# Nanobody replacements against a probable nicotinate-nucleotide adenylyltransferase

Target, from the Bacteroidota/Chlorobiota group: MKTNIGLFGGAFDPIHLGHVAVVDSLLHHPELDEVWVVPTFHPSHRDKATIPFDDRVRLCETVFRDAPKVKVQALEKYLPPPSYTLKTLEFLQNEHPDYDFILCMGEDSARSLHQWFGYEQIIEKHRIFVAQRSESHKSDYDSDVRFHIEVIDHPMIDISSTESRERIVMHKALDEFLPEPVLTYLKEHPTLFH

Starting nanobody: QVQLQESGGGLVQAGGSLRLSCAASGTSFRILSMGWYRQAPGKEREFVATINSKGGTNYADSVKGRFTISRDNAKNTVYLQMNSLKPEDTAVYYCAVYNIRSGRYSYWGQGTQVTVSS

A model of the two together, with the target as the first chain:
Amino acid sequence: MKTNIGLFGGAFDPIHLGHVAVVDSLLHHPELDEVWVVPTFHPSHRDKATIPFDDRVRLCETVFRDAPKVKVQALEKYLPPPSYTLKTLEFLQNEHPDYDFILCMGEDSARSLHQWFGYEQIIEKHRIFVAQRSESHKSDYDSDVRFHIEVIDHPMIDISSTESRERIVMHKALDEFLPEPVLTYLKEHPTLFH
Amino acid sequence: QVQLQESGGGLVQAGGSLRLSCAASGTSFRILSMGWYRQAPGKEREFVATINSKGGTNYADSVKGRFTISRDNAKNTVYLQMNSLKPEDTAVYYCAVYNIRSGRYSYWGQGTQVTVSS
Repeated sequence: MKTNIGLFGGAFDPIHLGHVAVVDSLLHHPELDEVWVVPTFHPSHRDKATIPFDDRVRLCETVFRDAPKVKVQALEKYLPPPSYTLKTLEFLQNEHPDYDFILCMGEDSARSLHQWFGYEQIIEKHRIFVAQRSESHKSDYDSDVRFHIEVIDHPMIDISSTESRERIVMHKALDEFLPEPVLTYLKEHPTLFH
Repeated sequence: QVQLQESGGGLVQAGGSLRLSCAASGTSFRILSMGWYRQAPGKEREFVATINSKGGTNYADSVKGRFTISRDNAKNTVYLQMNSLKPEDTAVYYCAVYNIRSGRYSYWGQGTQVTVSS
């Protein structure tokens, strides 16, 4: 019987409480044995990461240090660029033939999933979990994507995207949307987001 | 700060049942996940069961099928129904609340003793 791993990728630039809440939801899903957090080494050409890769990995490791069912994987820095999810999945499946990797993502990623490099190979070989807000009444997902995803309930968090952006821009009470290790990091790097 | 009030522990014969409860109060943040850990004498504290705000549950293998965790979100109260108790279930049971800012369970009650006699 194979071990089911939820693979949760992202830039984590930085990791925020929305990410932490998704991981907690995945850990309570009956079909997942572990959750692997995979920081992206080469984010898309849209924007460079503000926080260096090794620091993003260490922040994730610190946030999840007491969660033995969560593993942070720095593997993408050892893969050829660009950082395609298909290539990460192929590498992991070859390294762990006794595991099944389930791709986990949020709504925004799911809306563009059909445009990902190797989309058809991904959906053929891997289950896909999408964390979706329960109040969503209409899916904007591509019609093909809708047949290949499994929606999971996203826990309600008292942090909105609007409030989070306003607090970052205004340098106000960040402790409501950022984990404690990230707050410490920002104090040690005060000009990073100015 | 979160204040946690546990109740329901006690002495029970093997094969018996107990129901623990824990109410959380005094929080300035929304409580996401709650649960139970236990510590037997001379052993490390170990995970027993947790439940998120949507009713998703997670159980240690040693208790799955015997214990049931449940939650009343309006009261911020978590319950642990413990059936088919065994002597190895003897421990201090701690109520725990998930601290999303640290990514771990970091708010703890005082603990309640459960003793299962053979």

The site combines helical target residues, including V20, D24, H28, V63 and E180, with loops around D66, P155 and D175. Initially, binder S33 and T50 hydrogen-bond to target D24 and H28, respectively, while binder I100 rests against target V20 and A21.

Numbering is sequential along each chain, not by an antibody scheme. All structures and outcomes here are computed, not measured.

## Round 1: G56L

Binder G56, in CDR2, only grazes target H28. When G56L is introduced into the starting design, predicted binding is weakened. The variant has no reliable pose, leaving the cause uncertain.

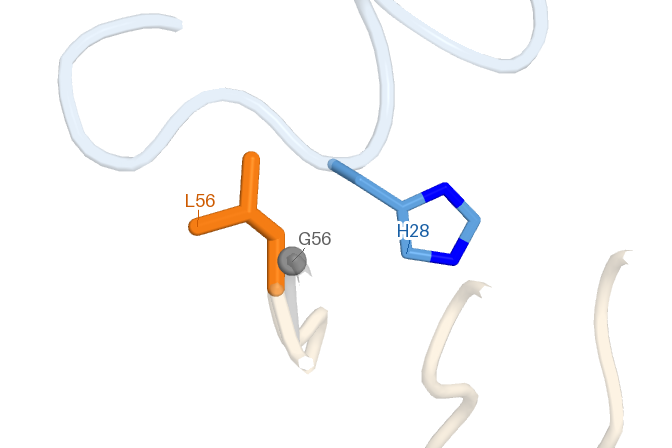
G56L beside target H28, with the old side chain gray, the new one orange and target residues blue. In every panel, a dashed line is a polar contact in that particular model; a bond that most other predictions lack is treated as absent in the text.

## Round 2: G103F

Binder G103, in CDR3, lies just within reach of target V20 and V63. Should G103F be made, recognition is expected to deteriorate. The nanobody cannot be placed with confidence; perhaps the ring is too large for this spot.

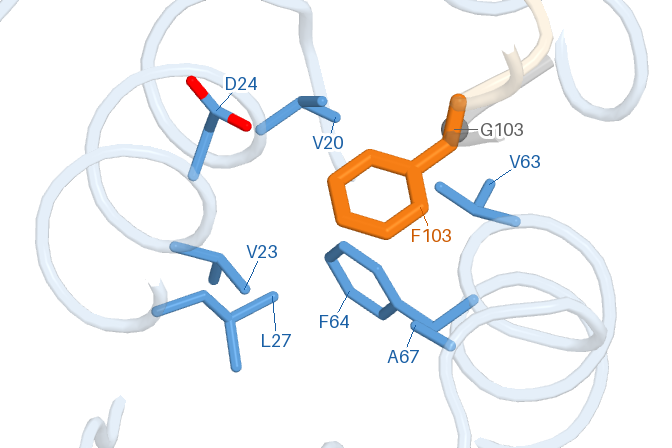
G103F with target V20, V63 and F64.

## Round 3: K54Q

Binder K54, in CDR2, brushes target P155. In the K54Q variant, predicted recognition is poorer than in the starting design. No dependable pose emerges to explain why.

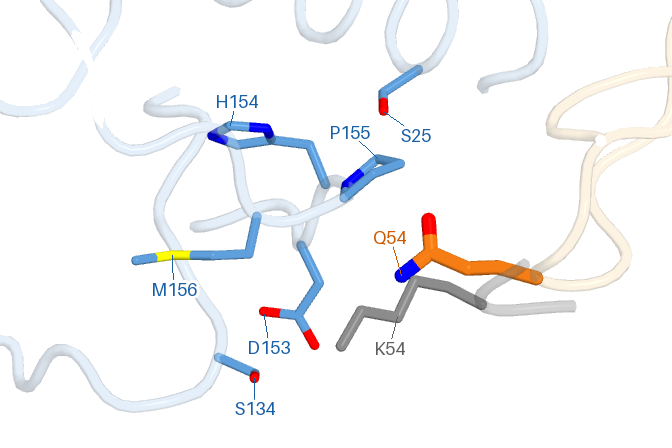
K54Q with target D153, H154 and P155.

## Round 4: G56S and T57N

Binder G56 and T57 both have marginal contact with target H28. When G56S and T57N are introduced, modelled binding weakens. The pose is uncertain, and neither replacement can be singled out.

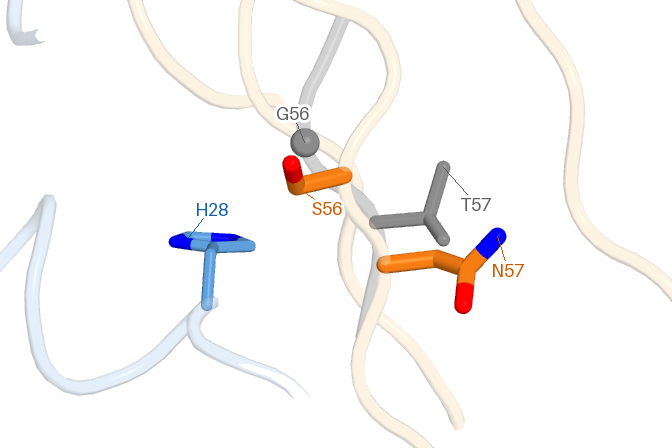
G56S and T57N beside target H28.

## Round 5: N58R and S102K

Binder N58, in CDR2, hydrogen-bonds to target K69, while S102, in CDR3, skims target V63 and E180. Should N58R and S102K be made, recognition is predicted to improve. Both are carried forward.

R58 lies against target L27 and H28, K102 meets target E180, and binder K54 gains contact with target D153. Lysine plausibly suits its acidic neighbour, but the gain belongs to the pair of replacements.

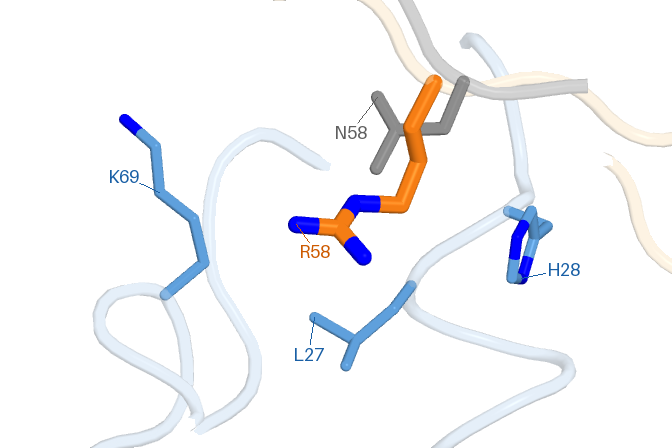
N58R with target L27, H28 and K69.

## Round 6: T50N and T57Q

Binder T50 hydrogen-bonds to target H28, which binder T57 scarcely reaches. In the variant with T50N and T57Q, predicted recognition is far poorer than in the best design so far. No reliable pose is found. Disturbing the T50 bond is one possible cause, though T57Q may also contribute.

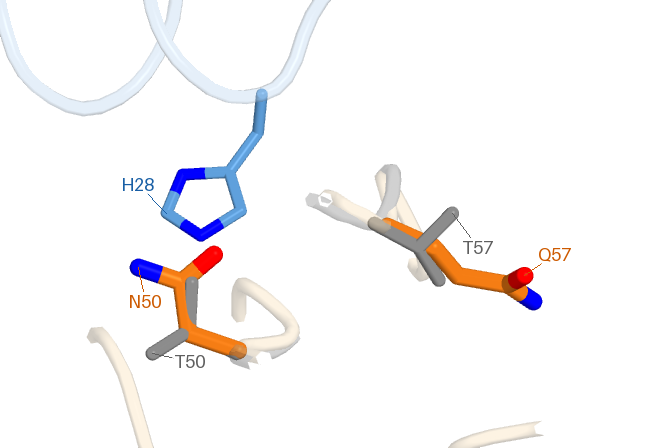
T50N and T57Q laid onto the earlier design's pose, beside target H28.

## Round 7: K54S

Binder K54 now rests against target D153 and P155, forming a salt bridge with the aspartate. When K54S is introduced, predicted binding improves, and the replacement is kept.

S54 hydrogen-bonds to the backbone of target D153. A short hydroxyl side chain may fit this loop better than a long, flexible one, consistent with glutamine's earlier setback.

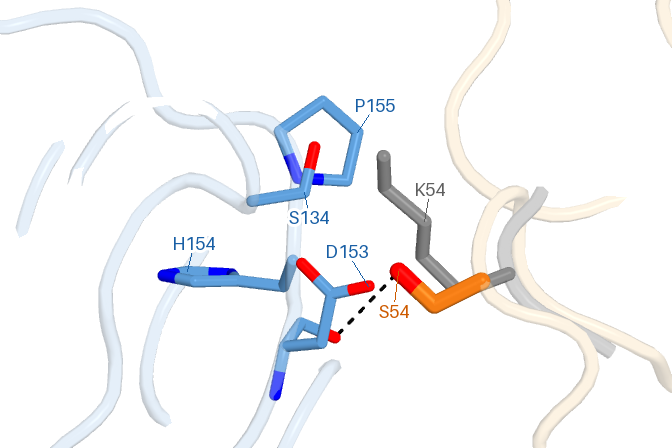
K54S with target D153, H154 and P155.

## Round 8: Y105Q

Binder Y105, in CDR3, makes only glancing contact with target D24 and H28. Should Y105Q be made, recognition is expected to deteriorate sharply. The pose becomes uncertain. Such light contacts do not explain the loss; the ring may instead support the shape of CDR3.

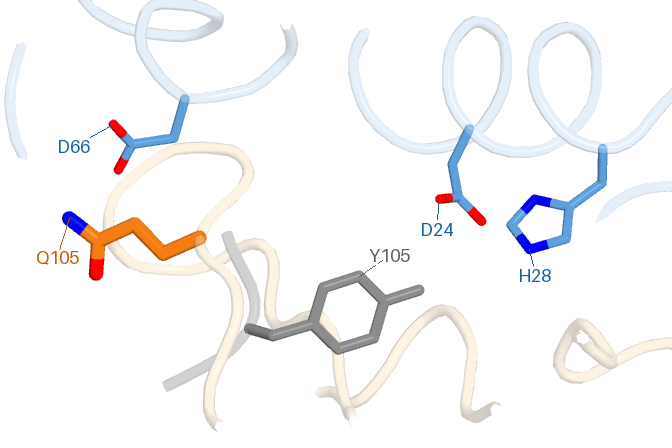
Y105Q with target D24, H28 and D66.

## Round 9: R30Y and R104Y

Binder R30, in CDR1, leans on target P155. R104, in CDR3, forms a salt bridge with target D66, close to the like charge of target R65. With R30Y and R104Y, predicted recognition is far poorer.

Y30 has no persistent contact, while Y104 meets target R65 and forms a backbone hydrogen bond with target V63. Binder L32, Y37 and F47 gain contacts, but binder R58 leaves target L27 and H28, and binder Y98 leaves target D24. This suggests a shifted interface that fails to repay the lost packing and salt bridge.

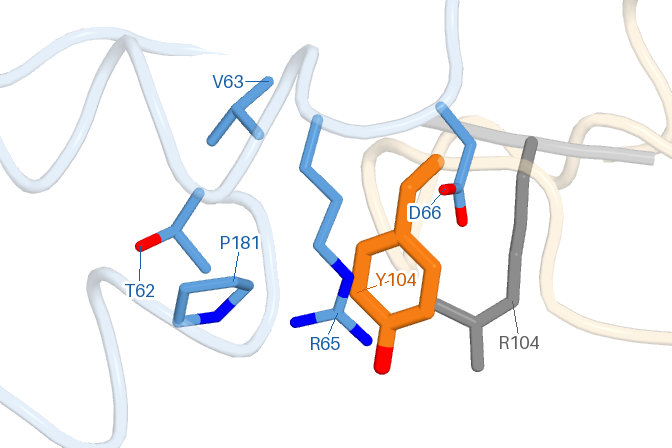
R104Y with target V63, R65 and D66.

## Round 10: G103V

Binder G103 still hardly reaches target V20 and V63. When G103V is introduced into the best design so far, predicted binding improves, and valine is carried forward.

V103 nestles against target V20, V63 and F64. Binder R58 also gains a hydrogen bond to the target L27 backbone, and binder K102 a salt bridge with target E180. Valine probably fills a hydrophobic hollow that glycine leaves empty and phenylalanine overfills.

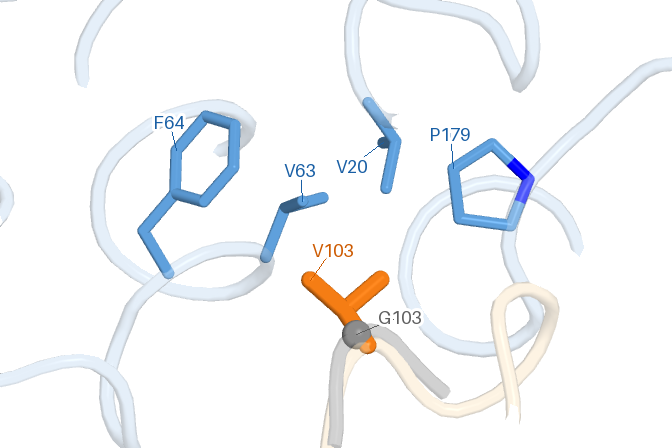
G103V with target V20, V63 and F64.

## Round 11: R58Y and R104S

Binder R58 contacts target L27 and H28, and binder R104 pairs with target D66. Should R58Y and R104S be made, recognition is predicted to deteriorate. Y58 touches target K69 instead, and S104 holds no stable contact. The lost salt bridge, the new ring or both may be responsible.

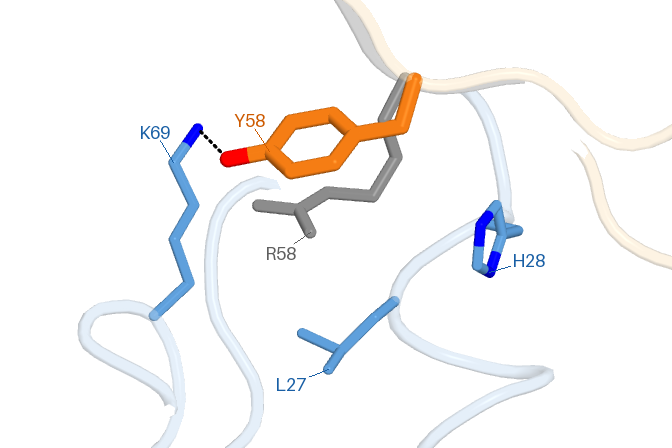
R58Y with target L27, H28 and K69.

## Round 12: R58W

Binder R58 lies along target L27 and H28, hydrogen-bonding to the leucine's backbone. In the R58W variant, modelled recognition is far poorer. W58 trades those contacts for packing against target K69, suggesting that a bulky, rigid ring cannot settle where arginine does.

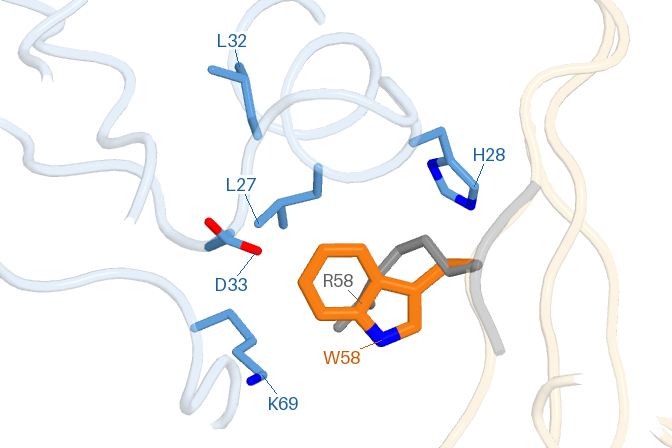
R58W with target L27, H28 and K69.

## Round 13: G56Q

Binder G56 remains at the fringe of target H28. When G56Q is introduced, predicted binding weakens. Q56 makes fuller contact with that histidine, so lost packing is no explanation. CDR2 may need glycine's backbone freedom here.

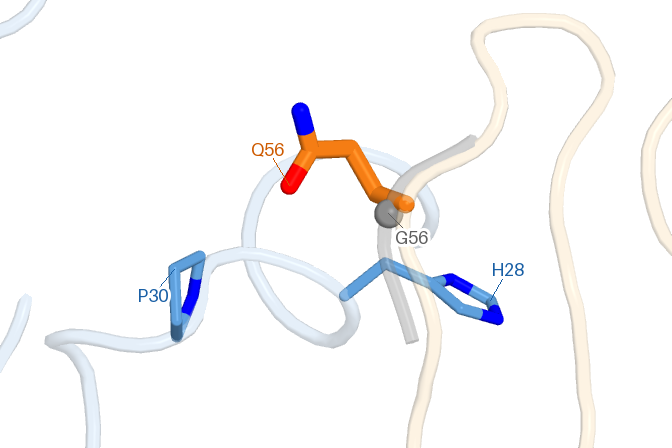
G56Q with target H28 and P30.

## Round 14: G56H and R58W

Binder G56 grazes target H28, while binder R58 engages target L27 and H28. Should G56H and R58W be made, recognition is expected to deteriorate greatly.

H56 rests on target H28, and W58 on target L27 and K69. The hydrogen bond to target L27 is gone, as is binder R104's packing against target D66. Tryptophan alone is already costly and may explain much of the loss.

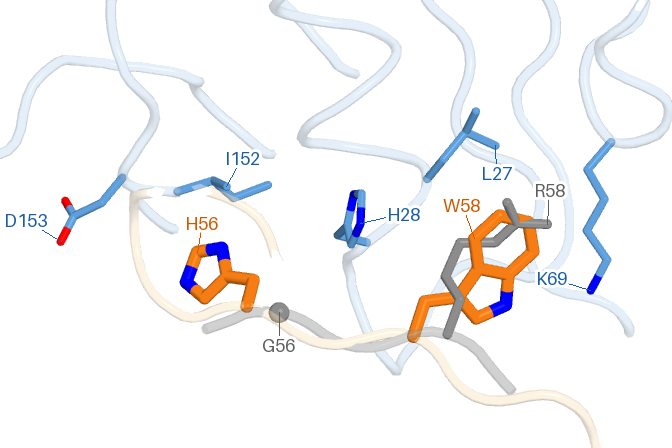
R58W and G56H with target L27, H28 and K69.

## Round 15: R58A

Binder R58 offers packing against target L27 and H28, plus its hydrogen bond to the target backbone. In the R58A variant, predicted recognition is about equal to that of the best design so far, and arginine stays.

A58 scarcely reaches either residue. Arginine's contacts therefore seem to add little, and tryptophan's penalty more likely reflects bulk.

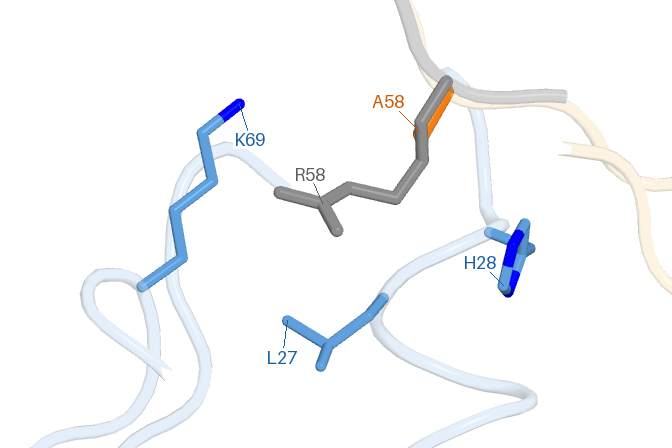
R58A with target L27, H28 and K69.

## Round 16: G56S and R101Y

Binder G56 brushes target H28. R101, in CDR3, hydrogen-bonds to the target D175 backbone and pairs backbone to backbone with target E180. When G56S and R101Y are introduced, predicted binding is greatly weakened.

S56 stays marginal. Y101 keeps the bond to target E180 and meets target L17 and E176, but loses target D175. That loss may matter, although removing the glycine could too.

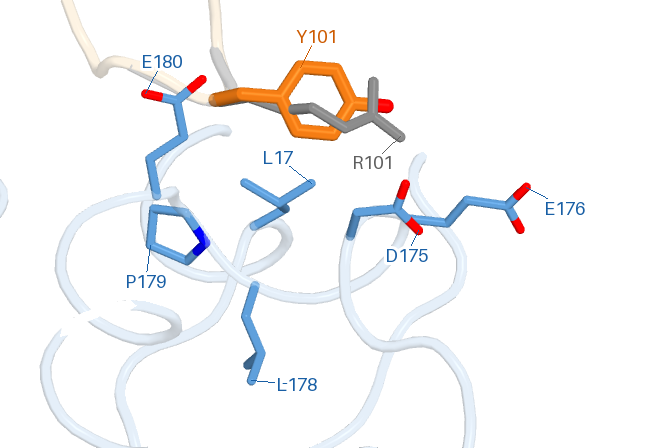
R101Y with target L17, D175, E176 and E180.

## The design with K54S, N58R, S102K and G103V

The overall best design comes from round 10: QVQLQESGGGLVQAGGSLRLSCAASGTSFRILSMGWYRQAPGKEREFVATINSSGGTRYADSVKGRFTISRDNAKNTVYLQMNSLKPEDTAVYYCAVYNIRKVRYSYWGQGTQVTVSS

Its interface is confidently modelled, and its predicted binding is far better than the starting nanobody's.

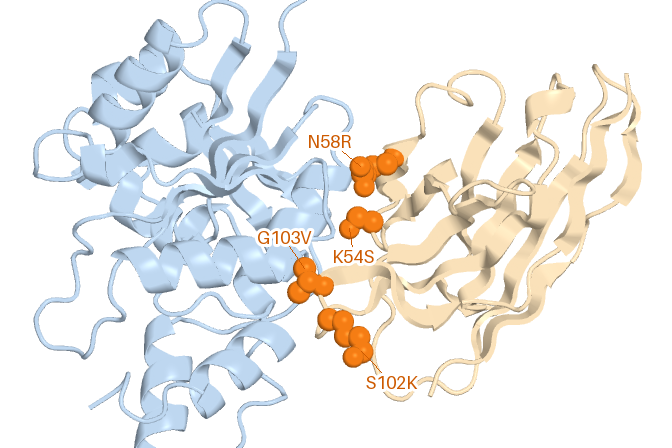
The whole final complex, with the target pale blue, the binder pale orange and side chains that differ from the start as orange spheres.

## What this target wants from a binder

The predictions favor aliphatic side chains on the target's hydrophobic patch: binder I100 against target L17, V20 and A21, and a compact valine at binder 103 against target V20, V63 and F64. Around these, they favor basic CDR3 residues, with binder R101, K102 and R104 reaching the target's D175 backbone, E180 and D66, respectively, although none of these positions is varied alone.

Small polar side chains suit the hydrogen-bonding positions: binder S33 to target D24, binder T50 to target H28, and binder S54 to the target D153 backbone. Binder Y98 and N52 add packing against target D24 and H28, respectively. Binder position 58 accepts arginine or alanine.

The predictions also favor keeping binder G56 and Y105 despite their sparse contacts. They disfavor large rings at binder 58 and 103, glutamine at 54, and the paired replacements that remove T50, R101 or R104.